# Tuning a minibinder against a putative pre-16S rRNA nuclease

The target is a bacterial putative pre-16S rRNA nuclease.

Target sequence: MAFFMEKGRILAIDYGERRVGLAITDPMQIIASGLTTLAVENDRHAANQIAQIISKEDVTEIIIGLPIAPSGEATEKTRTVNQFISILKEKTALPIIPWEERFSTVSAQRLLIEAEEKKKRRTKEKIDTLAALVILQHYLDYLRLHPKK

Starting binder: PRLSLFEYARLIGYAGFRASVVYERRGMSREEIRRENEALEELLRELFDGDYSYEEAKRRVSEYLEELARR

The two are predicted to dock like this:
């Protein structure tokens, strides 16, 4: 009972067609932090880069933001993310959990851009990483109320 | 502002999760959710602009949402 059980790291993905924001937990899945933003040429290039990170960082679970229209219906962005998930499943057997967001990635990015301007920060890549961190923090808080068995 | 951008991102994620729990429990309409999301964004801006630690900011979000749950 006194042994610490490493669960592996959770990787969160904020998918974009040209840039993919990434955030990751520690091996005990307690603290979320930003990882990086990938510049990608296409979905297969993105999936290959993510597969390398999965191995390098000892990732055991993947969550990916799934944008849903305020109406609750699937959009073209929803379909694009689902297509990417299918490609990513070809590269890894890890669980990939689509994470639906009521407080949309667009709203989070707006708040983060405003905050970055107030701190005189200018890099677009950092915003995408921070958006992935929003997703991951939301998921970790969900897990605290719904622990895995 | 006292919150780092990383702390602010975590706060936004926390707020989004807690808000979604309240919205579901109250069975809020899309229009009600839209209005409350706008109010939540304003709260988050206030917390970023102010002199709050991450834990103080989380407490303020929790207090706001607990009050919302009782309406």
């Amino acid at each position: 009972m006194a042994f610490f059980m490493e669960k592996g790291r959770i990787l969160a993905i904020d998918y974009g067609e040209r840039r993919v924001g990434l955030a990751i937990t520690d091996p005990m899945q307690i603290i979320a932090s930003g990882l990086t933003t990938l510049a990608v040429e296409n979905d297969r290039h993105a999936a290959n880069q993510i597969a390398q990170i999965i191995s390098k960082e000892d990732v055991t679970e993947i969550i990916i933001g799934l944008p849903i229209a305020p109406s609750g219906e699937a959009t073209e962005k929803t379909r694009t993310v689902n297509q990417f998930i299918s490609i990513l499943k070809e590269k890894t057997a890890l669980p990939i959990i689509p994470w639906e967001e009521r407080f949309s990635t667009v709203s989070a990015q707006r708040l983060l851009i405003e905050a970055e301007e107030k701190k005189k920060r200018r890099t677009k890549e950092k915003i995408d990483t921070l958006a992935a961190l929003v997703i991951l923090q939301h998921y970790l808080d969900y897990l605290r109320l719904h622990p895995k068995k | 502002p006292r919150l780092s951008l990383f702390e602010y991102a975590r706060l936004i994620g926390y707020a989004g999760f807690r808000a979604s729990v309240v919205y579901e429990r109250r069975g809020m309409s899309r229009e009600e959710i839209r209005r409350e999301n706008e109010a939540l964004e304003e709260l988050l801006r206030e917390l970023f602009d102010g002199d709050y630690s991450y834990e103080e900011a989380k407490r303020r979000v929790s207090e706001y949402l607990e009050e919302l749950a009782r309406r």

All structures and outcomes here are computed predictions, and none has been tested by experiment.

## Step 1: Arg34Glu

Arg34, in the binder's second helix, has no steady contact with the target. Arg34Glu seems to diminish predicted affinity drastically, and the starting design remains the incumbent, the best so far. The variant cannot be placed reliably on the target. Contacts do not explain this, though reversing a charge might disturb the binder's own fold.

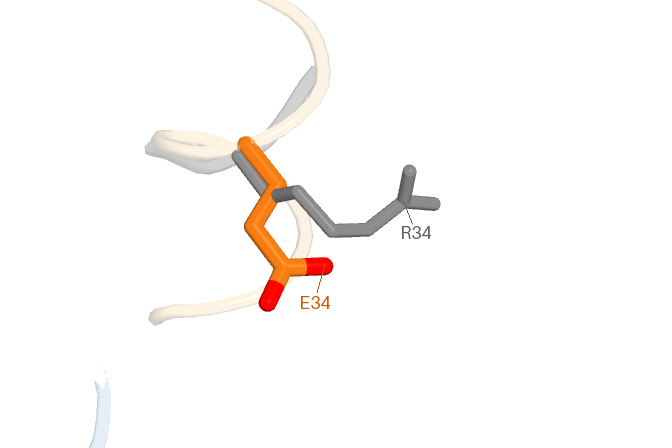
Arg34Glu laid onto the earlier pose, with the old side chain gray and the new one orange; target residues, blue in other close-ups, are too distant to draw. These views use one predicted model apiece and draw its polar contacts as dashes; a bond that most other predictions lack is treated as absent in the text.

## Step 2: Lys58Arg

Lys58, in the binder's third helix, also makes no lasting contact. The model says Lys58Arg strengthens the interface, and it is carried forward. Arg58 forms a salt bridge with target Asp141, despite the like charge of target Arg144 nearby, while binder Arg10 loses its hydrogen bond to the backbone of target Ala32. Arginine's longer reach may help, although an exposed ion pair need not be decisive.

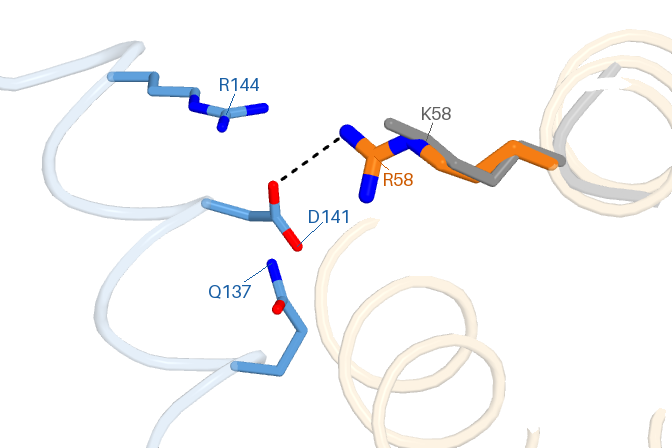
Lys58Arg with target Gln137, Asp141 and Arg144.

## Step 3: Phe17Ala and Asn37Asp

Binder Phe17, in the first helix, lies against target His138, Asp141, Tyr142 and Leu145; Asn37, in the second, meets target Phe103. The double variant is predicted to bind more strongly than the incumbent and replaces it.

Ala17 keeps these neighbors except Leu145, which binder Arg18 and Val21 now reach. Asp37 only grazes target Arg102 and Phe103, and binder Arg10 regains its hydrogen bond. Removing the ring may let the helix settle closer, but neither mutation can be credited alone.

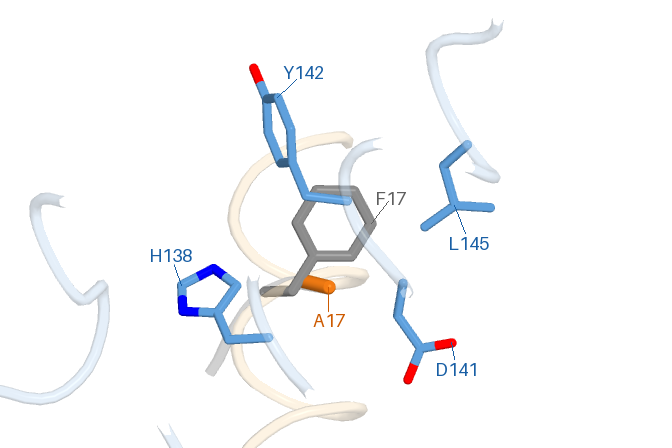
Phe17Ala with target His138, Asp141, Tyr142 and Leu145.

## Step 4: Leu5Thr and Asp49Glu

Leu5, early in the binder's first helix, touches target Ala115, Glu116, Lys119, Thr123 and Leu130. Asp49, in the second, pairs with target Lys118. The mutations seem to leave predicted affinity intact, so the incumbent stays. Thr5 gives up Lys119 and Thr123 but hydrogen-bonds to Glu116, perhaps a fair trade. Glu49 preserves the salt bridge.

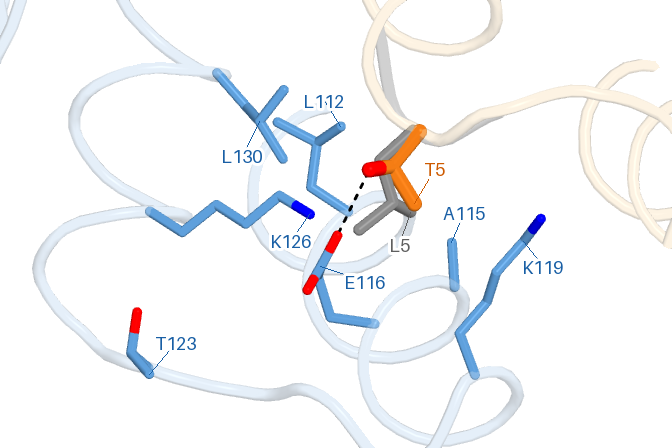
Leu5Thr with target Ala115, Glu116, Lys119, Thr123 and Leu130.

## Step 5: Phe6Glu and Arg18Tyr

In the binder's first helix, Phe6 rests against target Glu125, Leu130 and Leu133, and Arg18 against target Leu145. The model says the pair strengthens the interface, and both mutations are kept.

Glu6 retains Leu133 and hydrogen-bonds to the backbone of target Gly34, though it sits near the like-charged Glu125. Tyr18 stays on Leu145, and binder Val21 gains target Tyr142. An uncharged ring may suit leucine better than arginine does, but the two contributions cannot be separated.

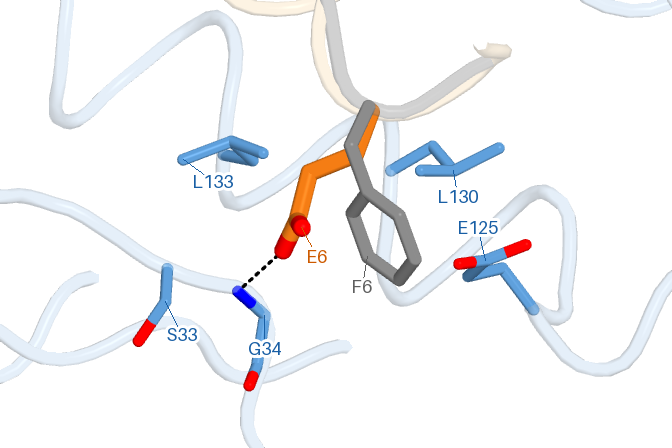
Phe6Glu with target Ser33, Gly34, Glu125, Leu130 and Leu133.

## Step 6: Ala17Lys and Asp49Glu

Binder Ala17 nestles against target His138, Asp141 and Tyr142, with a backbone hydrogen bond to His138; Asp49 pairs with target Lys118. This variant is a weaker predicted binder than the incumbent and is dropped.

Lys17 reaches target Leu145 but loses the hydrogen bond, and binder Tyr18, Ser20 and Val21 lose contacts with Leu145 or Tyr142. Glu49 keeps its bridge and was tolerated in step 4, so bulk at position 17 is the likelier cause.

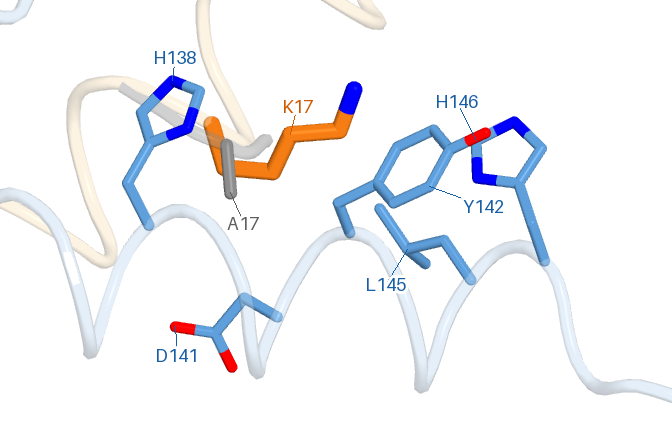
Ala17Lys with target His138, Asp141, Tyr142, Leu145 and His146.

## Step 7: Glu6Ser and Phe48Tyr

Binder Glu6 bonds to target Gly34 and touches Leu133. Phe48, in the second helix, covers target Ala115, Lys118 and Lys119. The mutations appear to leave predicted affinity unchanged and are not adopted. Ser6 merely brushes target Leu130 and Leu133, while Tyr48 exchanges the Lys119 contact for a hydrogen bond to the Ala115 backbone. Either the changes offset each other or neither matters much.

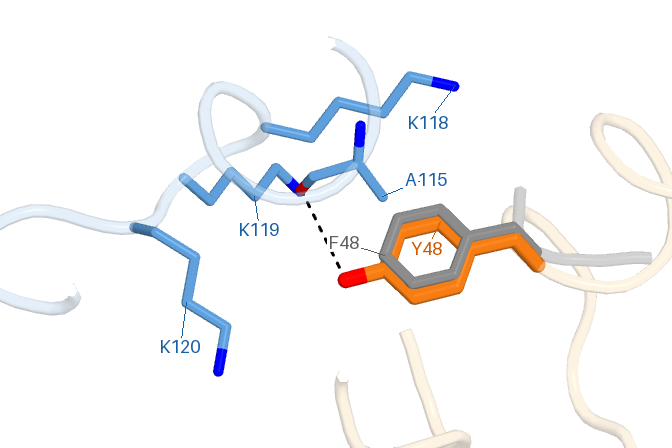
Phe48Tyr with target Ala115, Lys118, Lys119 and Lys120.

## Step 8: Arg25Met and Arg58His

Arg25, in the binder's first helix, has no steady partner; Arg58 pairs with target Asp141. The model says these mutations leave the interface about as strong, and the incumbent stands. Neither new residue engages the target. Contact with target Phe103 passes from binder Leu40, Glu41 and Leu44 to Tyr23 and Glu24. The Asp141 bridge thus looks dispensable here.

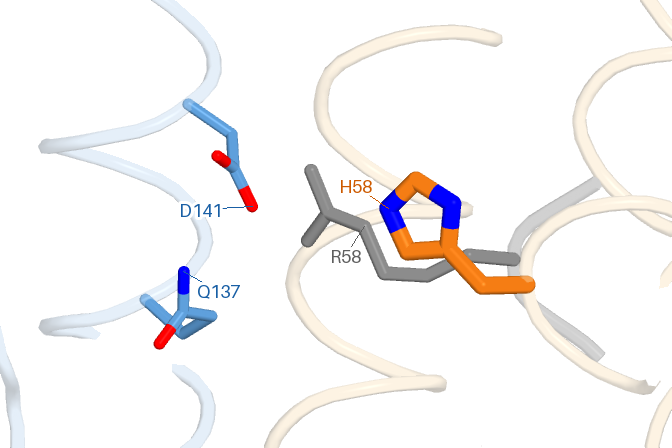
Arg58His with target Gln137 and Asp141.

## Step 9: Gly13Ala and Phe48Ala

Gly13, midway along the binder's first helix, skims target Val134, Gln137 and His138, while Phe48 covers target Ala115, Lys118 and Lys119. The variant is predicted to bind far more weakly than the incumbent and is discarded.

Ala13 presses against the residues glycine skimmed, Ala48 loses touch with the target, and binder Pro1 and Leu3 lose their backbone hydrogen bonds to Lys119. Even a methyl group may crowd position 13, though the lost ring could also contribute.

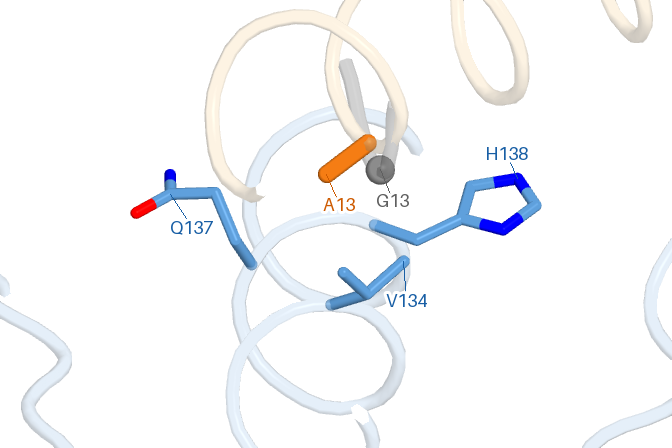
Gly13Ala with target Val134, Gln137 and His138.

## Step 10: Ile12Asp

Ile12, in the binder's first helix, sits among target Leu111, Leu112 and Val134. Ile12Asp seems to diminish predicted affinity severely and is not kept. Asp12 touches target Ser107 and Val134 but neither leucine. The likely cost is twofold: hydrophobic packing is lost, and a carboxylate is pulled from water without a positive partner.

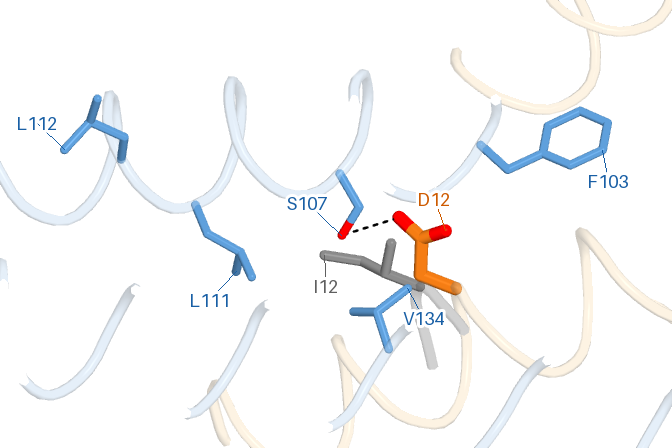
Ile12Asp with target Phe103, Ser107, Leu111, Leu112 and Val134.

## Step 11: Glu24Val

Glu24, late in the binder's first helix, leans on target Tyr142 and hydrogen-bonds to it. The model says Glu24Val leaves the interface equally strong, so the incumbent holds. Val24 makes no steady contact, and packing shifts around target Phe103. The hydrogen bond probably adds little, perhaps because water can replace it.

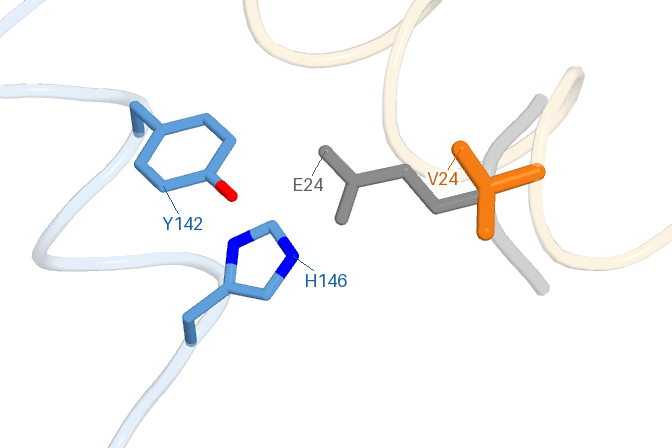
Glu24Val with target Tyr142 and His146.

## Step 12: Ala9Gln and Ile33Asp

Ala9, in the binder's first helix, fits against target Leu130 and Leu133; Ile33, in the second, just reaches target Arg102. The variant is a much weaker predicted binder than the incumbent and is set aside. No dependable binding arrangement emerges. A long polar glutamine plausibly fits badly against the leucines, but aspartate could also destabilize its helix.

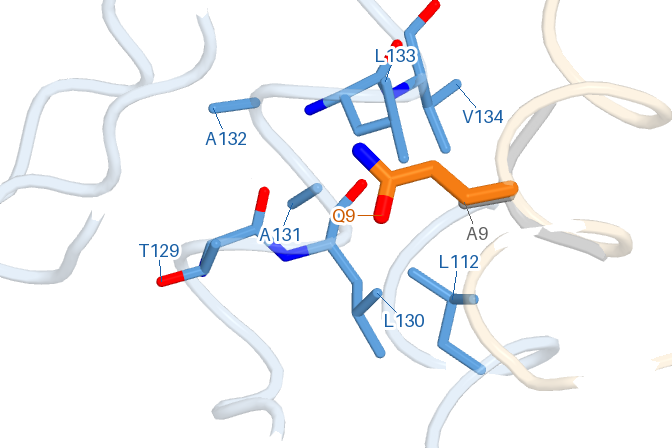
Ala9Gln laid onto the earlier pose, with target Leu112, Leu130, Leu133 and Val134.

## Step 13: Glu6Met

Binder Glu6 hydrogen-bonds to target Gly34, touches Leu133 and lies near Glu125. Glu6Met seems to leave predicted affinity intact and is not adopted. Met6 keeps only Leu133, shedding both the hydrogen bond and the charge repulsion. With serine also tolerated, this position looks permissive, which hints that Tyr18 mattered more in step 5.

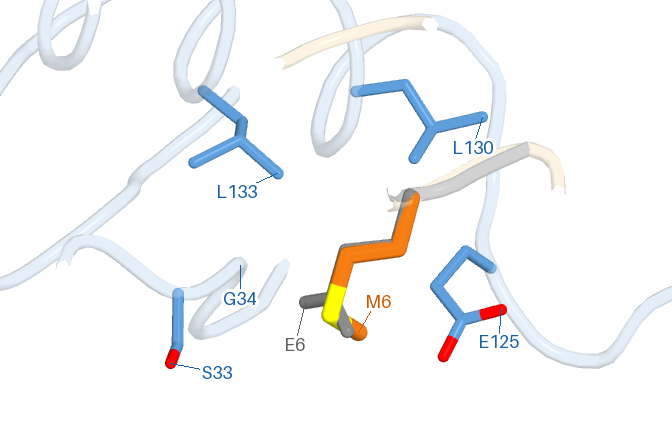
Glu6Met with target Ser33, Gly34, Glu125, Leu130 and Leu133.

## Step 14: Leu5Met and Gly13Asn

Binder Leu5 lies among target Ala115, Glu116, Lys119, Thr123 and Leu130, and Gly13 passes close to target Val134, Gln137 and His138. The model says the pair greatly weakens the interface, and the incumbent stays. The variant's position on the target is uncertain. Methionine resembles leucine, and position 5 accepted threonine, so crowding by Asn13 is the more plausible cause.

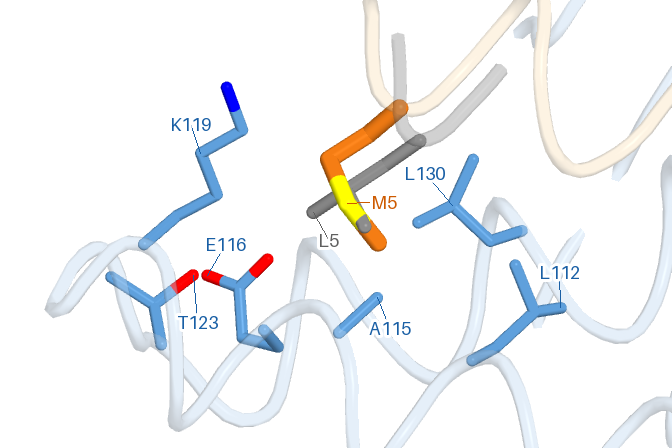
Leu5Met with target Leu112, Ala115, Glu116, Lys119, Thr123 and Leu130.

## Step 15: Leu5Phe and Phe48Asn

Binder Leu5 and Phe48 both touch target Ala115 and Lys119, and Phe48 also meets Lys118. The variant is no different from the incumbent in predicted binding and is not retained. Phe5 keeps leucine's partners except target Thr123, while Asn48 only brushes Ala115. Unless Phe5 compensates, the ring at 48 is expendable, which points further toward Ala13 in step 9.

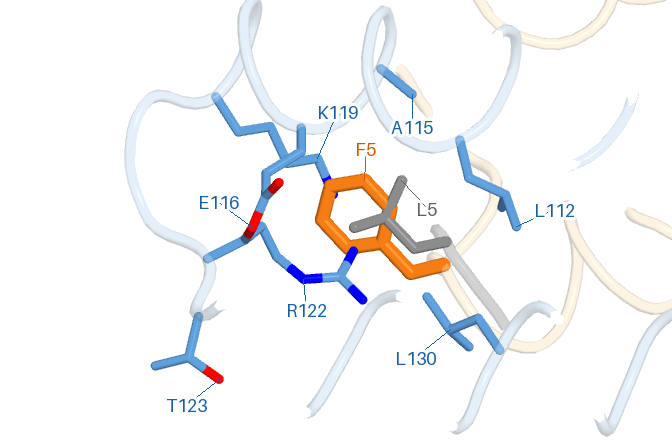
Leu5Phe with target Ala115, Glu116, Lys119, Thr123 and Leu130.

## Step 16: Ser4Glu and Arg58Lys

Ser4, in the binder's opening loop, grazes target Lys119; Arg58 pairs with target Asp141. The mutations seem to preserve predicted affinity, and the incumbent remains. Glu4 gains a salt bridge to Lys119 as Lys58 loses the one to Asp141. These may cancel, or both may be minor.

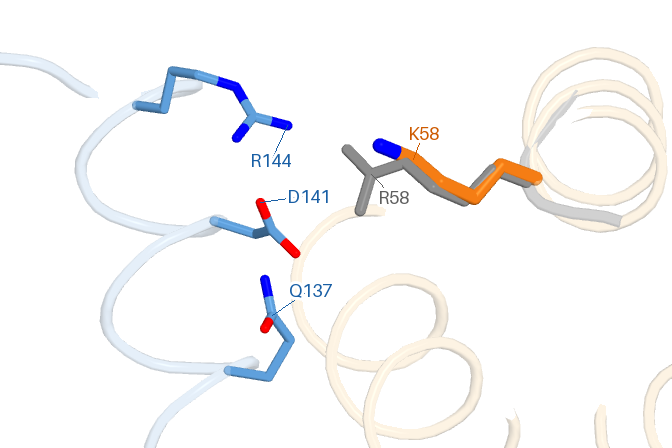
Arg58Lys with target Gln137, Asp141 and Arg144.

## Step 17: Tyr8Val and Glu24Tyr

In the binder's first helix, Tyr8 contacts target Leu111 and Ala115, and Glu24 bonds to target Tyr142. The model says the interface keeps its strength, and neither mutation is adopted. Val8 retains only Ala115, and Tyr24 finds no steady partner. Binder Phe48 shifts onto Leu111, possibly filling in for the missing ring.

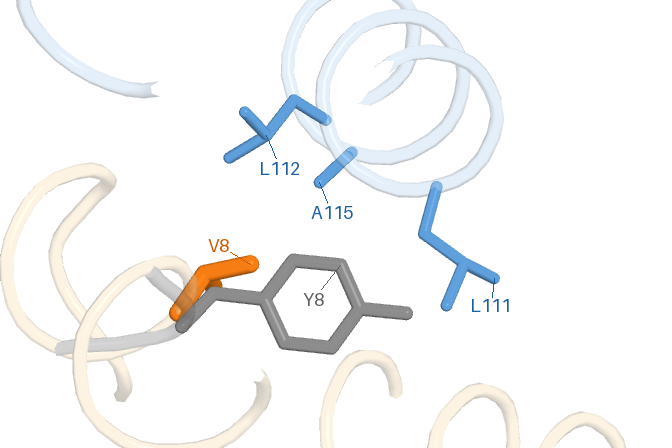
Tyr8Val with target Leu111, Leu112 and Ala115.

## Step 18: Leu40Val and Arg45Glu

In the binder's second helix, Leu40 touches target Phe103. Arg45 lies over target Leu111 and pairs with Glu114, close to Arg110. The variant matches the incumbent in predicted binding and does not displace it. Val40 keeps Phe103, while Glu45 now pairs with Arg110 and sits near Glu114. With opposite charges side by side on the target, either sign apparently finds a partner.

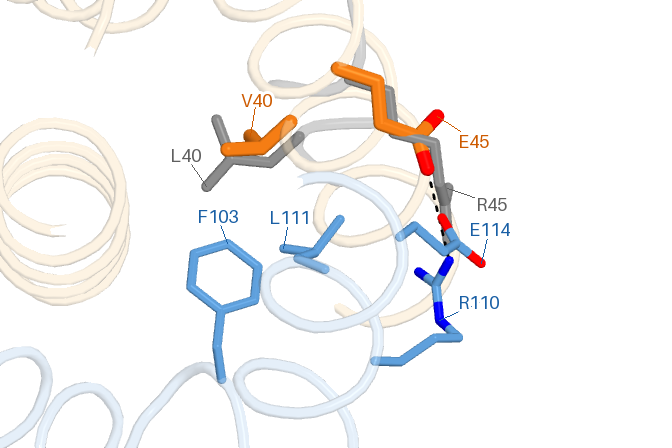
Arg45Glu and Leu40Val with target Phe103, Arg110, Leu111 and Glu114.

## Step 19: Tyr18His and Phe48Tyr

Binder Tyr18 rests on target Leu145, and Phe48 on target Ala115, Lys118 and Lys119. The mutations seem to leave predicted affinity level, so the incumbent stays. His18 keeps Leu145 and adds target Asp141, and Tyr48 again bonds to the Ala115 backbone, while binder Ala17 and Ser20 lose target Tyr142. Swapping one ring for another probably preserves enough packing.

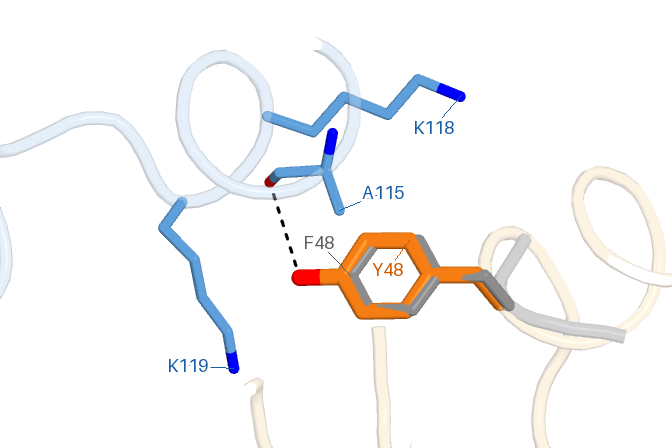
Phe48Tyr with target Ala115, Lys118 and Lys119.

## The final design

The best design is that of step 5, carrying Phe6Glu, Phe17Ala, Arg18Tyr, Asn37Asp and Lys58Arg. It is predicted to bind far better than the start, with a confidently modelled interface.

Final binder: PRLSLEEYARLIGYAGAYASVVYERRGMSREEIRREDEALEELLRELFDGDYSYEEARRRVSEYLEELARR

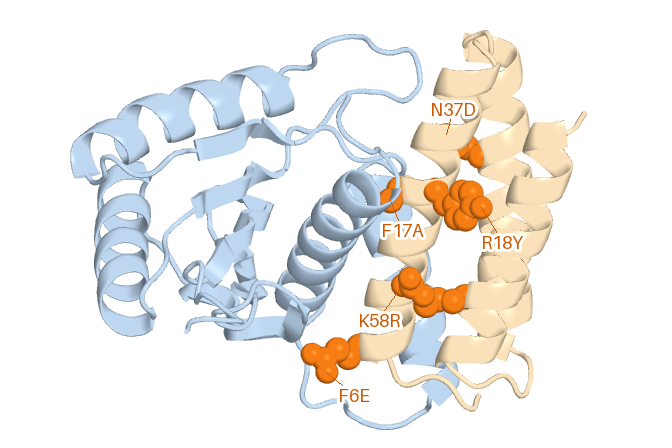
The final complex, with the target pale blue, the binder pale orange and the mutated side chains as orange spheres.

## What this target wants

The predictions favor a first helix that fits closely against the target's helices. Binder position 12 wants a hydrophobic side chain against target Leu111, Leu112 and Val134. Small residues are favored at 9, 13 and 17, facing the stretch from target Leu130 to Tyr142, although this evidence comes from paired mutations. A ring at 18 suits target Leu145.

The second helix covers target Phe103 with Leu40, Glu41 and Leu44, and forms salt bridges from Asp37 to target Arg102 and from Glu41 to target Arg110. Positions 5, 6, 8, 24, 45, 48 and 49 accept some variety, and arginine at 58 is helpful but apparently replaceable.

The predictions argue against a carboxylate at 12, added bulk at 9, 13 or 17, and glutamate at 34, a reminder that residues without target contacts can still matter.